# Nanobody swaps against a Planctomycetes response regulator receiver domain

The target is a response regulator receiver domain protein from Planctomycetes bacterium Pan216: MSHWILVVDHQPRSRHLLREELERDFHVVAPESGRAARRLLEDMIFDLAIIDMRLPDVNVPEWLDDIGDHTAFFALADEGELVSASHILLDALHYGAERVFEKNVPAHYILDSVRAYFESDCFADRQACRKVPMRFVQKHAACV

The starting nanobody, numbered sequentially rather than by an antibody scheme: EVQLVESGGGLVQAGGSLRLSCVASGITFELYAMAWYRQPPGNERDWVATINDKGSRYADSVKGRFTVSRDNAKNTLYLQMNSLEPEDTATYYCWDLERDIWGQGTLVTVSS

A model of the two together, with the target as the first chain:
Amino acid sequence: MSHWILVVDHQPRSRHLLREELERDFHVVAPESGRAARRLLEDMIFDLAIIDMRLPDVNVPEWLDDIGDHTAFFALADEGELVSASHILLDALHYGAERVFEKNVPAHYILDSVRAYFESDCFADRQACRKVPMRFVQKHAACV
Amino acid sequence: EVQLVESGGGLVQAGGSLRLSCVASGITFELYAMAWYRQPPGNERDWVATINDKGSRYADSVKGRFTVSRDNAKNTLYLQMNSLEPEDTATYYCWDLERDIWGQGTLVTVSS
Repeated sequence: MSHWILVVDHQPRSRHLLREELERDFHVVAPESGRAARRLLEDMIFDLAIIDMRLPDVNVPEWLDDIGDHTAFFALADEGELVSASHILLDALHYGAERVFEKNVPAHYILDSVRAYFESDCFADRQACRKVPMRFVQKHAACV
Repeated sequence: EVQLVESGGGLVQAGGSLRLSCVASGITFELYAMAWYRQPPGNERDWVATINDKGSRYADSVKGRFTVSRDNAKNTLYLQMNSLEPEDTATYYCWDLERDIWGQGTLVTVSS
């Protein structure tokens, strides 16, 4: 029960619901802004990030490209005005999301997926590598 | 509105100790997650420690010497710094990382 999860969702209600569901089992950090979330990933190690694909202050596709495979993440999306949630979530899978969800799913579905992820071979493989914060990886492979 | 004010900085000799405080005002709910950062002269801002309701984590450079704590009844975050070294010289900032609000900073100078 020592896993640290970053939750990045600018909308307060969904952010608080997800935080409350997850924090019973996990250490949760849930910044209100994408800018704060980027700084946290630069400076700290998280076992998983849960990232809303639409943030008002960060170009999320560009940020996910910077993250690469450094930090495992799940993606969340709502229907957009010009782009459906399905299209947005397919893009997130292209950027390497481990799981994707529409934001209207109940928070316990996401919790169950987080639990399953932490029991998965994929997570075990990531734990076999020594991790450092992103700020120290710029000239090296994401896994050190 | 939420404001953070750090205090407790000053001049201290190497090997000494110092306790920084960060008082939050304007918060109607308890603090969630808070952090200490420091900016050495002429350098980038460095993460020092993070605390939330479940625990704390520290940068490797301060583990065993620094302790973050908080008093939610007083809306105050603390950083106890022991065994100070000249390399700890920096302006120390508290950060409400969930609201993305910074304090003004307090200067710590550690002399040889």

Nothing was measured in a lab, so every structure and every effect described here is a computed prediction.

## CDR3 and the neighbouring loops

The first design combined Y32->M and D100->E in the nanobody, and it ranked far worse than the start. Y32, in CDR1, had rested against target R19. D100, in CDR3, had formed a salt bridge with target R35, hydrogen-bonded to S33 and touched A36. The variant had no reliable pose, so the loss could not be traced to either swap.

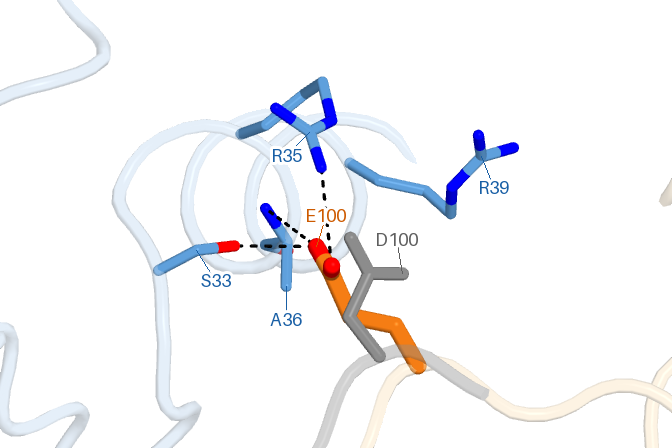
D100->E beside target S33, R35, A36 and R39, with the old side chain in gray, the new one in orange and target residues in blue. The close-ups each come from a single predicted structure, whose polar contacts are dashed; the discussion ignores those that don't recur across predictions.

E98->D alone also brought a large predicted loss, with no convincing placement on the target. In CDR3, E98 had paired with target R19, lain against A30 and P31, and hydrogen-bonded to the backbone at A30 and E32. Aspartate keeps the charge but is one carbon shorter, which suggested that reach mattered here.

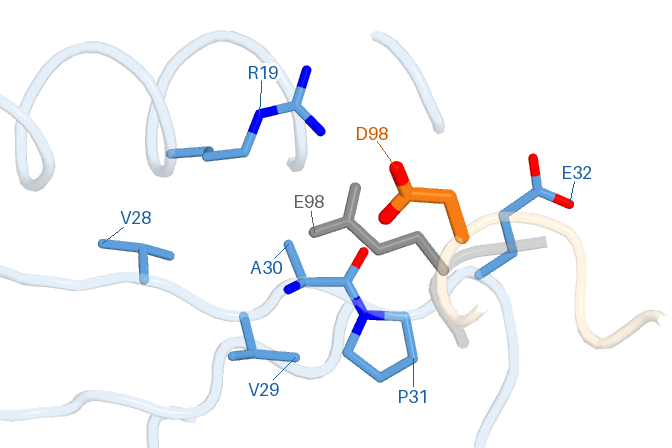
E98->D with target R19 and the stretch from V28 to E32.

With K54->H and D100->Y, the modelled interaction got much weaker. K54, in CDR2, had lain against target E23 and H27 and hydrogen-bonded to the E23 backbone. Tyrosine at 100 removed the charge facing target R35, a plausible cost, but two swaps and an uncertain pose left the cause open.

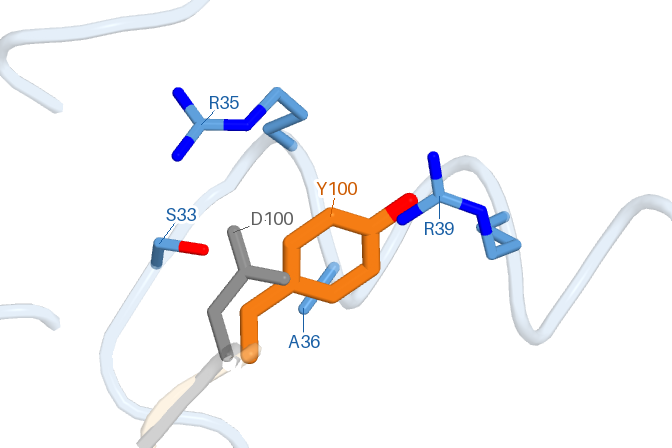
D100->Y, laid onto the earlier pose, near target S33, R35, A36 and R39.

## CDR2 beside target W4 and I45

R57->K made no real difference to the ranking, so the start remained the current lead. R57 had packed against target W4 and donated a hydrogen bond to the I45 backbone. Lysine did both and also touched M44 and I45. A long chain with a polar tip seemed sufficient, without arginine's particular head group.

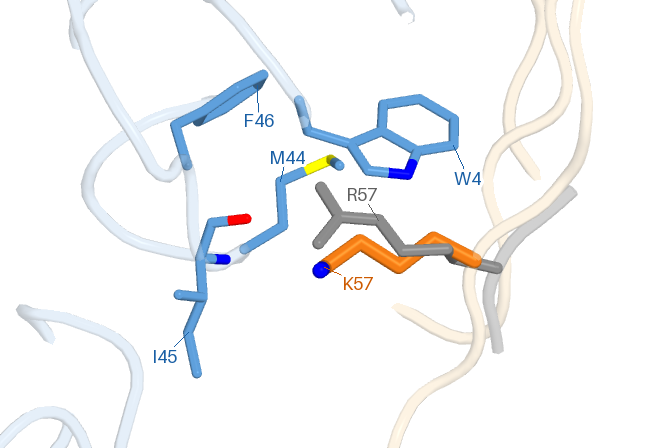
R57->K among target W4, M44, I45 and F46.

R57->S was predicted to bind worse, and its position on the target was uncertain. Serine is probably too short to lie along target W4 or reach the I45 backbone, as both arginine and lysine had.

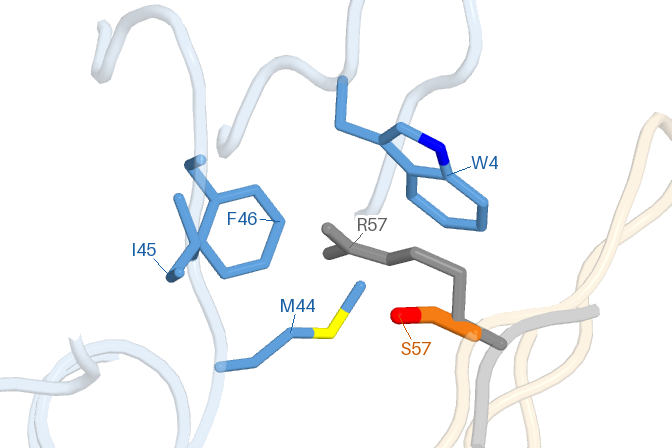
R57->S with target W4, M44, I45 and F46.

## Polar side chains in CDR3 and CDR2

Predicted affinity decreased sharply with E98->H and D100->H, and no dependable pose emerged. The pair removed the acids that had met target R19 and R35. Histidine is mostly neutral and cannot stand in for a carboxylate, although each swap's share of the loss was unknown.

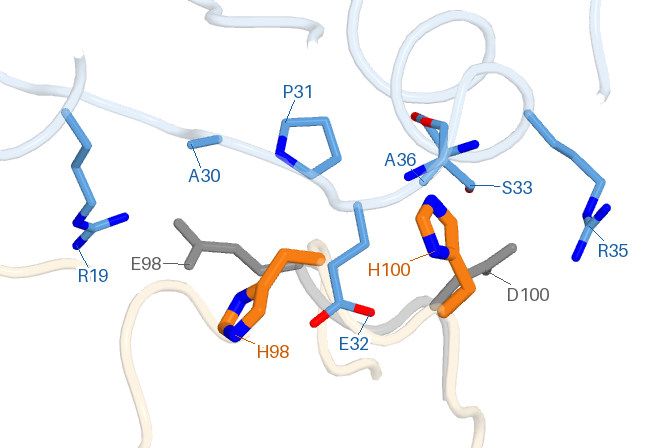
E98->H and D100->H, laid onto the earlier pose, near target R19, A30 to S33, R35 and A36.

K54->Y with R99->N ranked far worse. R99, in CDR3, had only grazed target E32, while K54 had firmer contacts with target E23 and H27. A bulky ring may have fitted poorly at 54, but the variant could not be placed reliably and neither swap was tried alone.

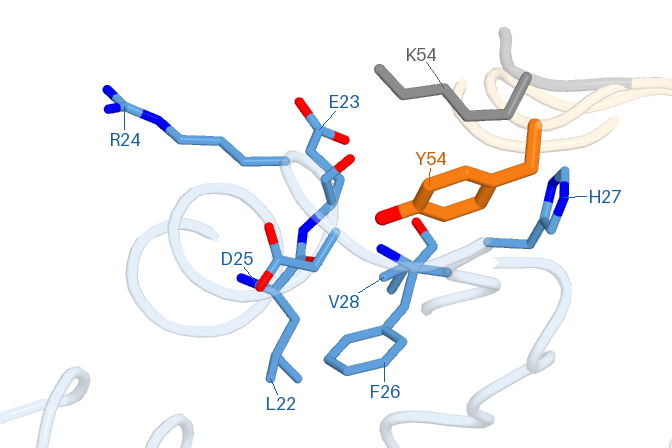
K54->Y, laid onto the earlier pose, beside target L22 through V28.

The single swap N52->G gave a large predicted loss. N52, in CDR2, had packed on target W4 and hydrogen-bonded to the backbone of V28, in a strand. Glycine has no side chain for either job and makes a loop more flexible, which could explain why no clear pose remained.

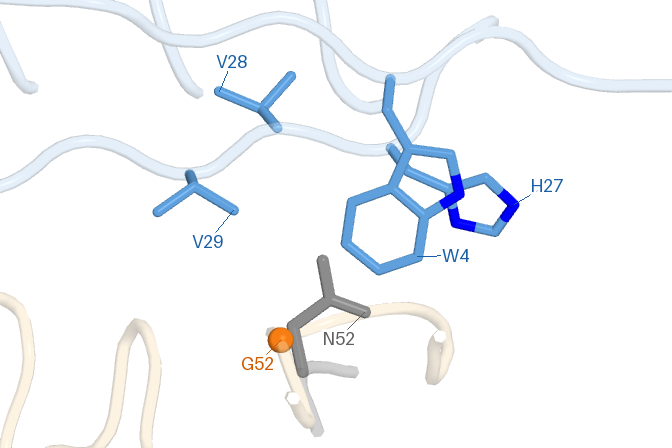
N52->G next to target W4, H27, V28 and V29.

## Around target V29 and the E32 to A36 stretch

S56->R with L97->I ranked better and became the current lead. In CDR2, S56 had made no steady contact, and the arginine only brushed target W4. In CDR3, I97 covered target V29 and L40, just as leucine had. Nanobody A33 gained packing on V29, while K54 lost its hydrogen bond to target E23 and its packing on H27. The branched isoleucine may have seated this hydrophobic patch differently, but the contacts did not settle which swap helped.

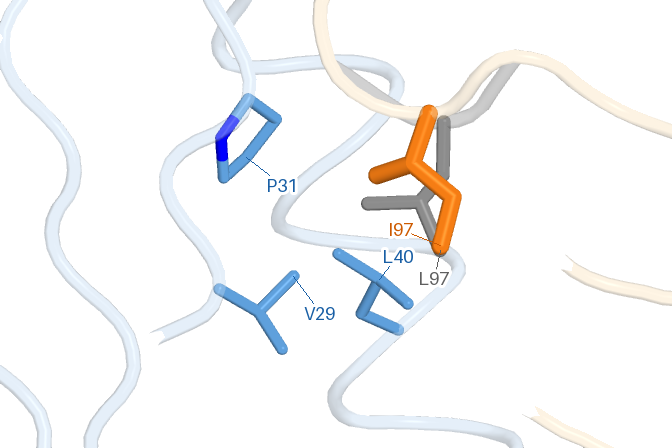
L97->I against target V29, P31 and L40.

On that background, R99->L and D100->S made the modelled interaction much weaker, leaving no trustworthy pose. R99 had hardly met target E32, whereas D100 had held the salt bridge to R35 and touched A36. Losing the acid was the likelier cause, though an effect of leucine on the loop could not be excluded.

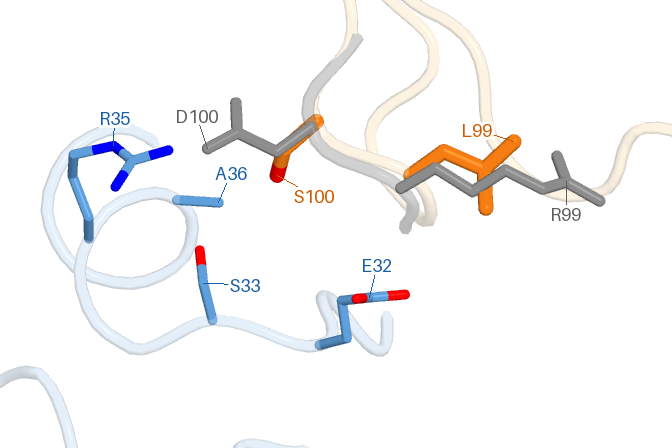
R99->L and D100->S, laid onto the earlier pose, near target E32, S33, R35 and A36.

Y32->F with D100->E was a predicted loss. F32 still rested on target R19, as the tyrosine had. E100 touched target S33 and A36 and hydrogen-bonded to S33, but it lost the R35 salt bridge and came close to the like charge of E32. The extra carbon appeared to misplace the acid, although the missing tyrosine hydroxyl might also have counted.

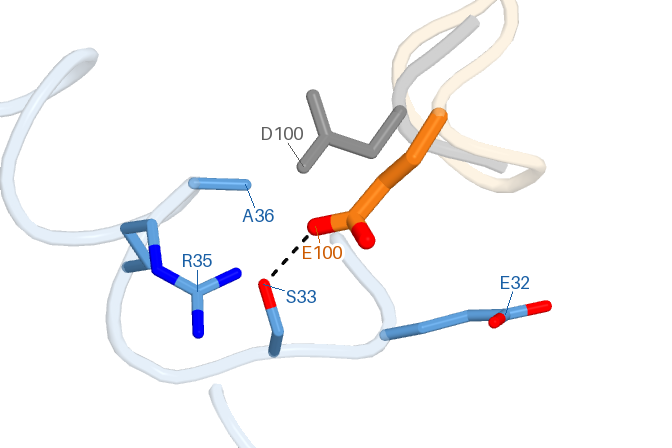
D100->E among target E32, S33, R35 and A36.

## The CDR2 face, from target E20 to I45

G55->K together with R57->K ranked far worse. K57 preserved the packing on target W4 and M44 and the hydrogen bond to the I45 backbone. G55 had just skimmed target W4 and H27, and K55 now packed on H27. Those contacts did not explain the drop. Since R57->K had been neutral earlier, suspicion fell on position 55, where the turn may need glycine's backbone freedom.

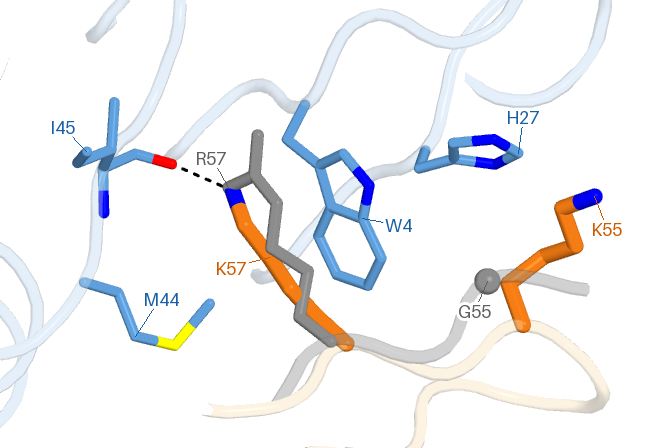
G55->K and R57->K with target W4, H27, M44 and I45.

Pairing A33->V with R57->K decreased predicted affinity. In CDR1, valine touched target V29 just as alanine had. K57 packed on target W4, M44 and I45, but the hydrogen bond to the I45 backbone was gone. The larger valine may have nudged the nanobody out of position, though this design did not isolate it.

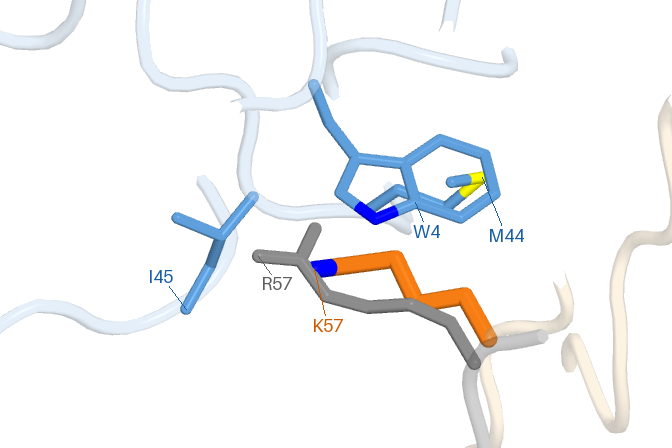
R57->K beside target W4, M44 and I45.

D53->R with R57->K was predicted to bind better, and both swaps went into the current lead. D53 had lacked a steady partner. R53 formed salt bridges with E20 and E23 on a target helix and packed against E23. K57 kept the arginine's contacts, and nanobody N52 added packing on target H27. Putting a positive charge in place of an acid near two glutamates was the likeliest source of the gain, given that R57->K alone had changed little.

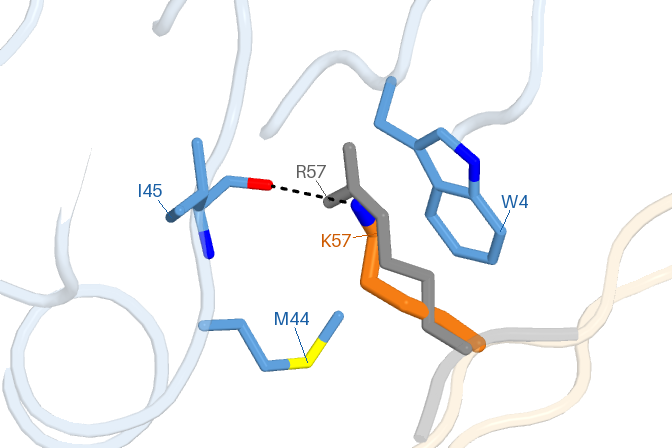
R57->K with target W4, M44 and I45.

The modelled interaction weakened with T50->G and K57->Q. Q57 reproduced lysine's packing on target W4 and M44 and its bond to the I45 backbone, but G50 gave up threonine's contact with M44. Farther away, nanobody R53 lost target E20, I97 lost P31, and E98 lost its salt bridge to R15 while gaining a bond to the A30 backbone. A gap beside M44 may have let the interface shift, though the lost charge at 57 could also have contributed.

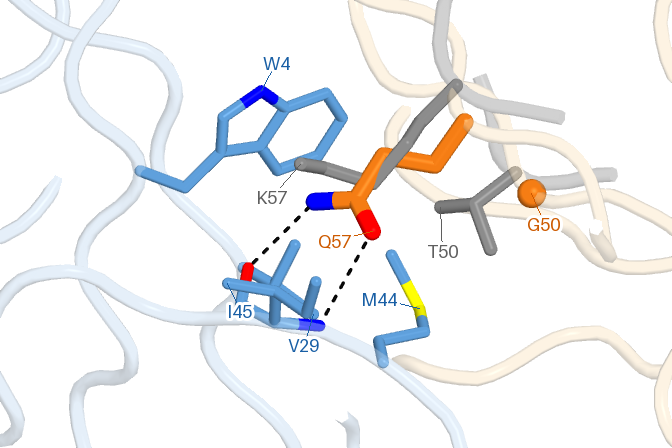
T50->G and K57->Q near target W4, V29, M44 and I45.

## Facing target R35 and H27

D100->Y on its own ranked far worse than the current lead. The tyrosine packed against target R35 and A36, but the salt bridge to R35 disappeared. With nothing else changed, this was direct evidence that aromatic packing did not make up for the aspartate.

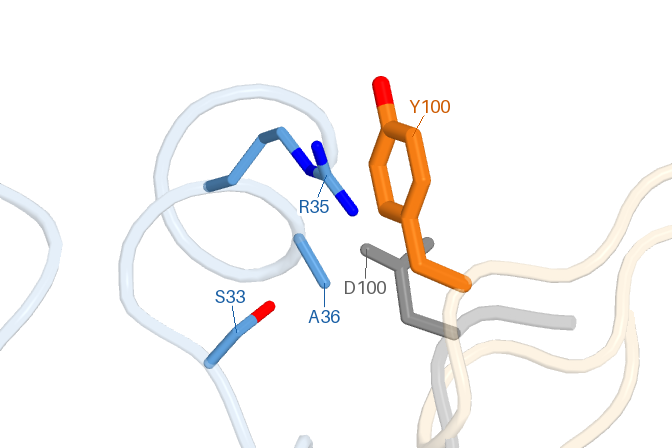
D100->Y against target S33, R35 and A36.

K54->T produced a predicted gain and was carried forward. By then, K54 made only glancing contact with target H27. Threonine packed on target E23 and hydrogen-bonded to H27, including a backbone hydrogen bond, although nanobody N52 lost its packing on H27. A compact side chain with a hydroxyl seemed to suit this strand better than a long, flexible one.

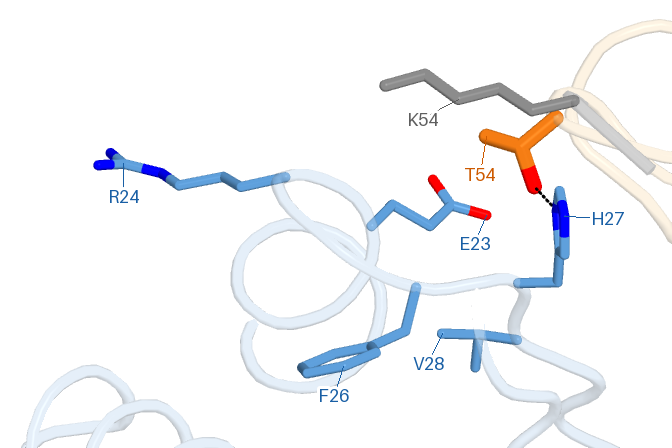
K54->T beside target E23, R24, F26, H27 and V28.

With T54->H and D100->W, predicted affinity decreased steeply. H54 hardly reached target E23 and H27, and threonine's hydrogen bonds were gone. W100 lay on target R35, A36 and R39 without a salt bridge. Nanobody W102 also lost its packing on R39, and E98 its packing on R15. Both swaps removed polar contacts, so either could have contributed.

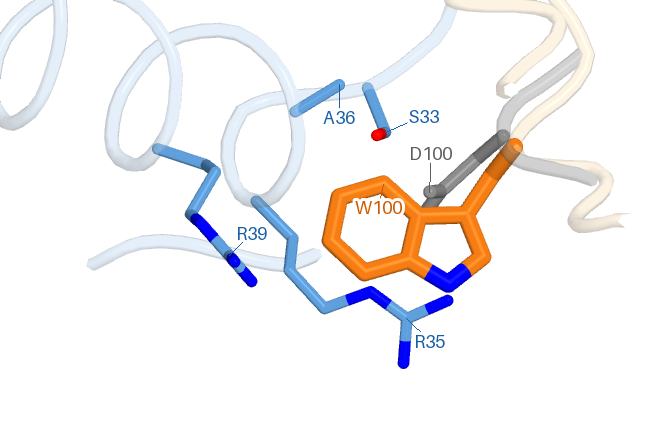
D100->W against target S33, R35, A36 and R39.

## What this target wants from a binder

The best design overall carried D53->R, K54->T, S56->R, R57->K and L97->I. It ranked far better than the start and had a confidently predicted interface: EVQLVESGGGLVQAGGSLRLSCVASGITFELYAMAWYRQPPGNERDWVATINRTGRKYADSVKGRFTVSRDNAKNTLYLQMNSLEPEDTATYYCWDIERDIWGQGTLVTVSS

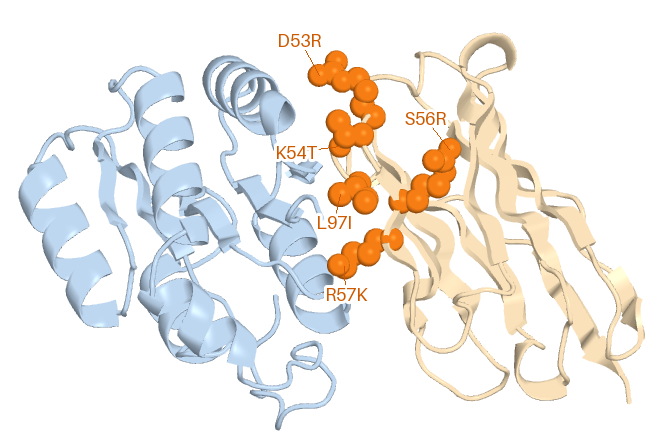
The final complex, with the target in pale blue, the nanobody in pale orange and the side chains that differ from the start as orange spheres.

In CDR3, the predictions favor two acids of particular lengths: glutamate at 98 for target R15 and R19, and aspartate at 100 for target R35. Every design that changed either one ranked worse, even when the charge was kept, though only E98->D and D100->Y were tested alone.

In CDR2, they favor asparagine at 52 for target W4 and the V28 backbone, arginine at 53 for target E20 and E23, and a small, polar threonine at 54 for target H27. Position 57 suits a long side chain, such as lysine or arginine, lying on target W4 and M44. Nanobody R56 arrived with I97, and its own value remained unclear.

The hydrophobic centre of the modelled interface has nanobody I97 on target V29, P31 and L40, A33 on V29, and T50 on M44. Nanobody W95 and the framework residues Y37, W47 and W102 cover the target surface from A36 to M44, while nanobody E44 and D46 pair with target R135. These six were never swapped, so their importance rests on contacts alone.

The predictions argue against shortening binder positions 52, 57 or 98, and against trading the aspartate at 100 for a ring. On weaker evidence from paired swaps, they also discourage rings at 54, lysine at 55, valine at 33 and glycine at 50. Extra contact alone was a poor guide, and the favored side chains generally matched their target partners in both chemistry and reach.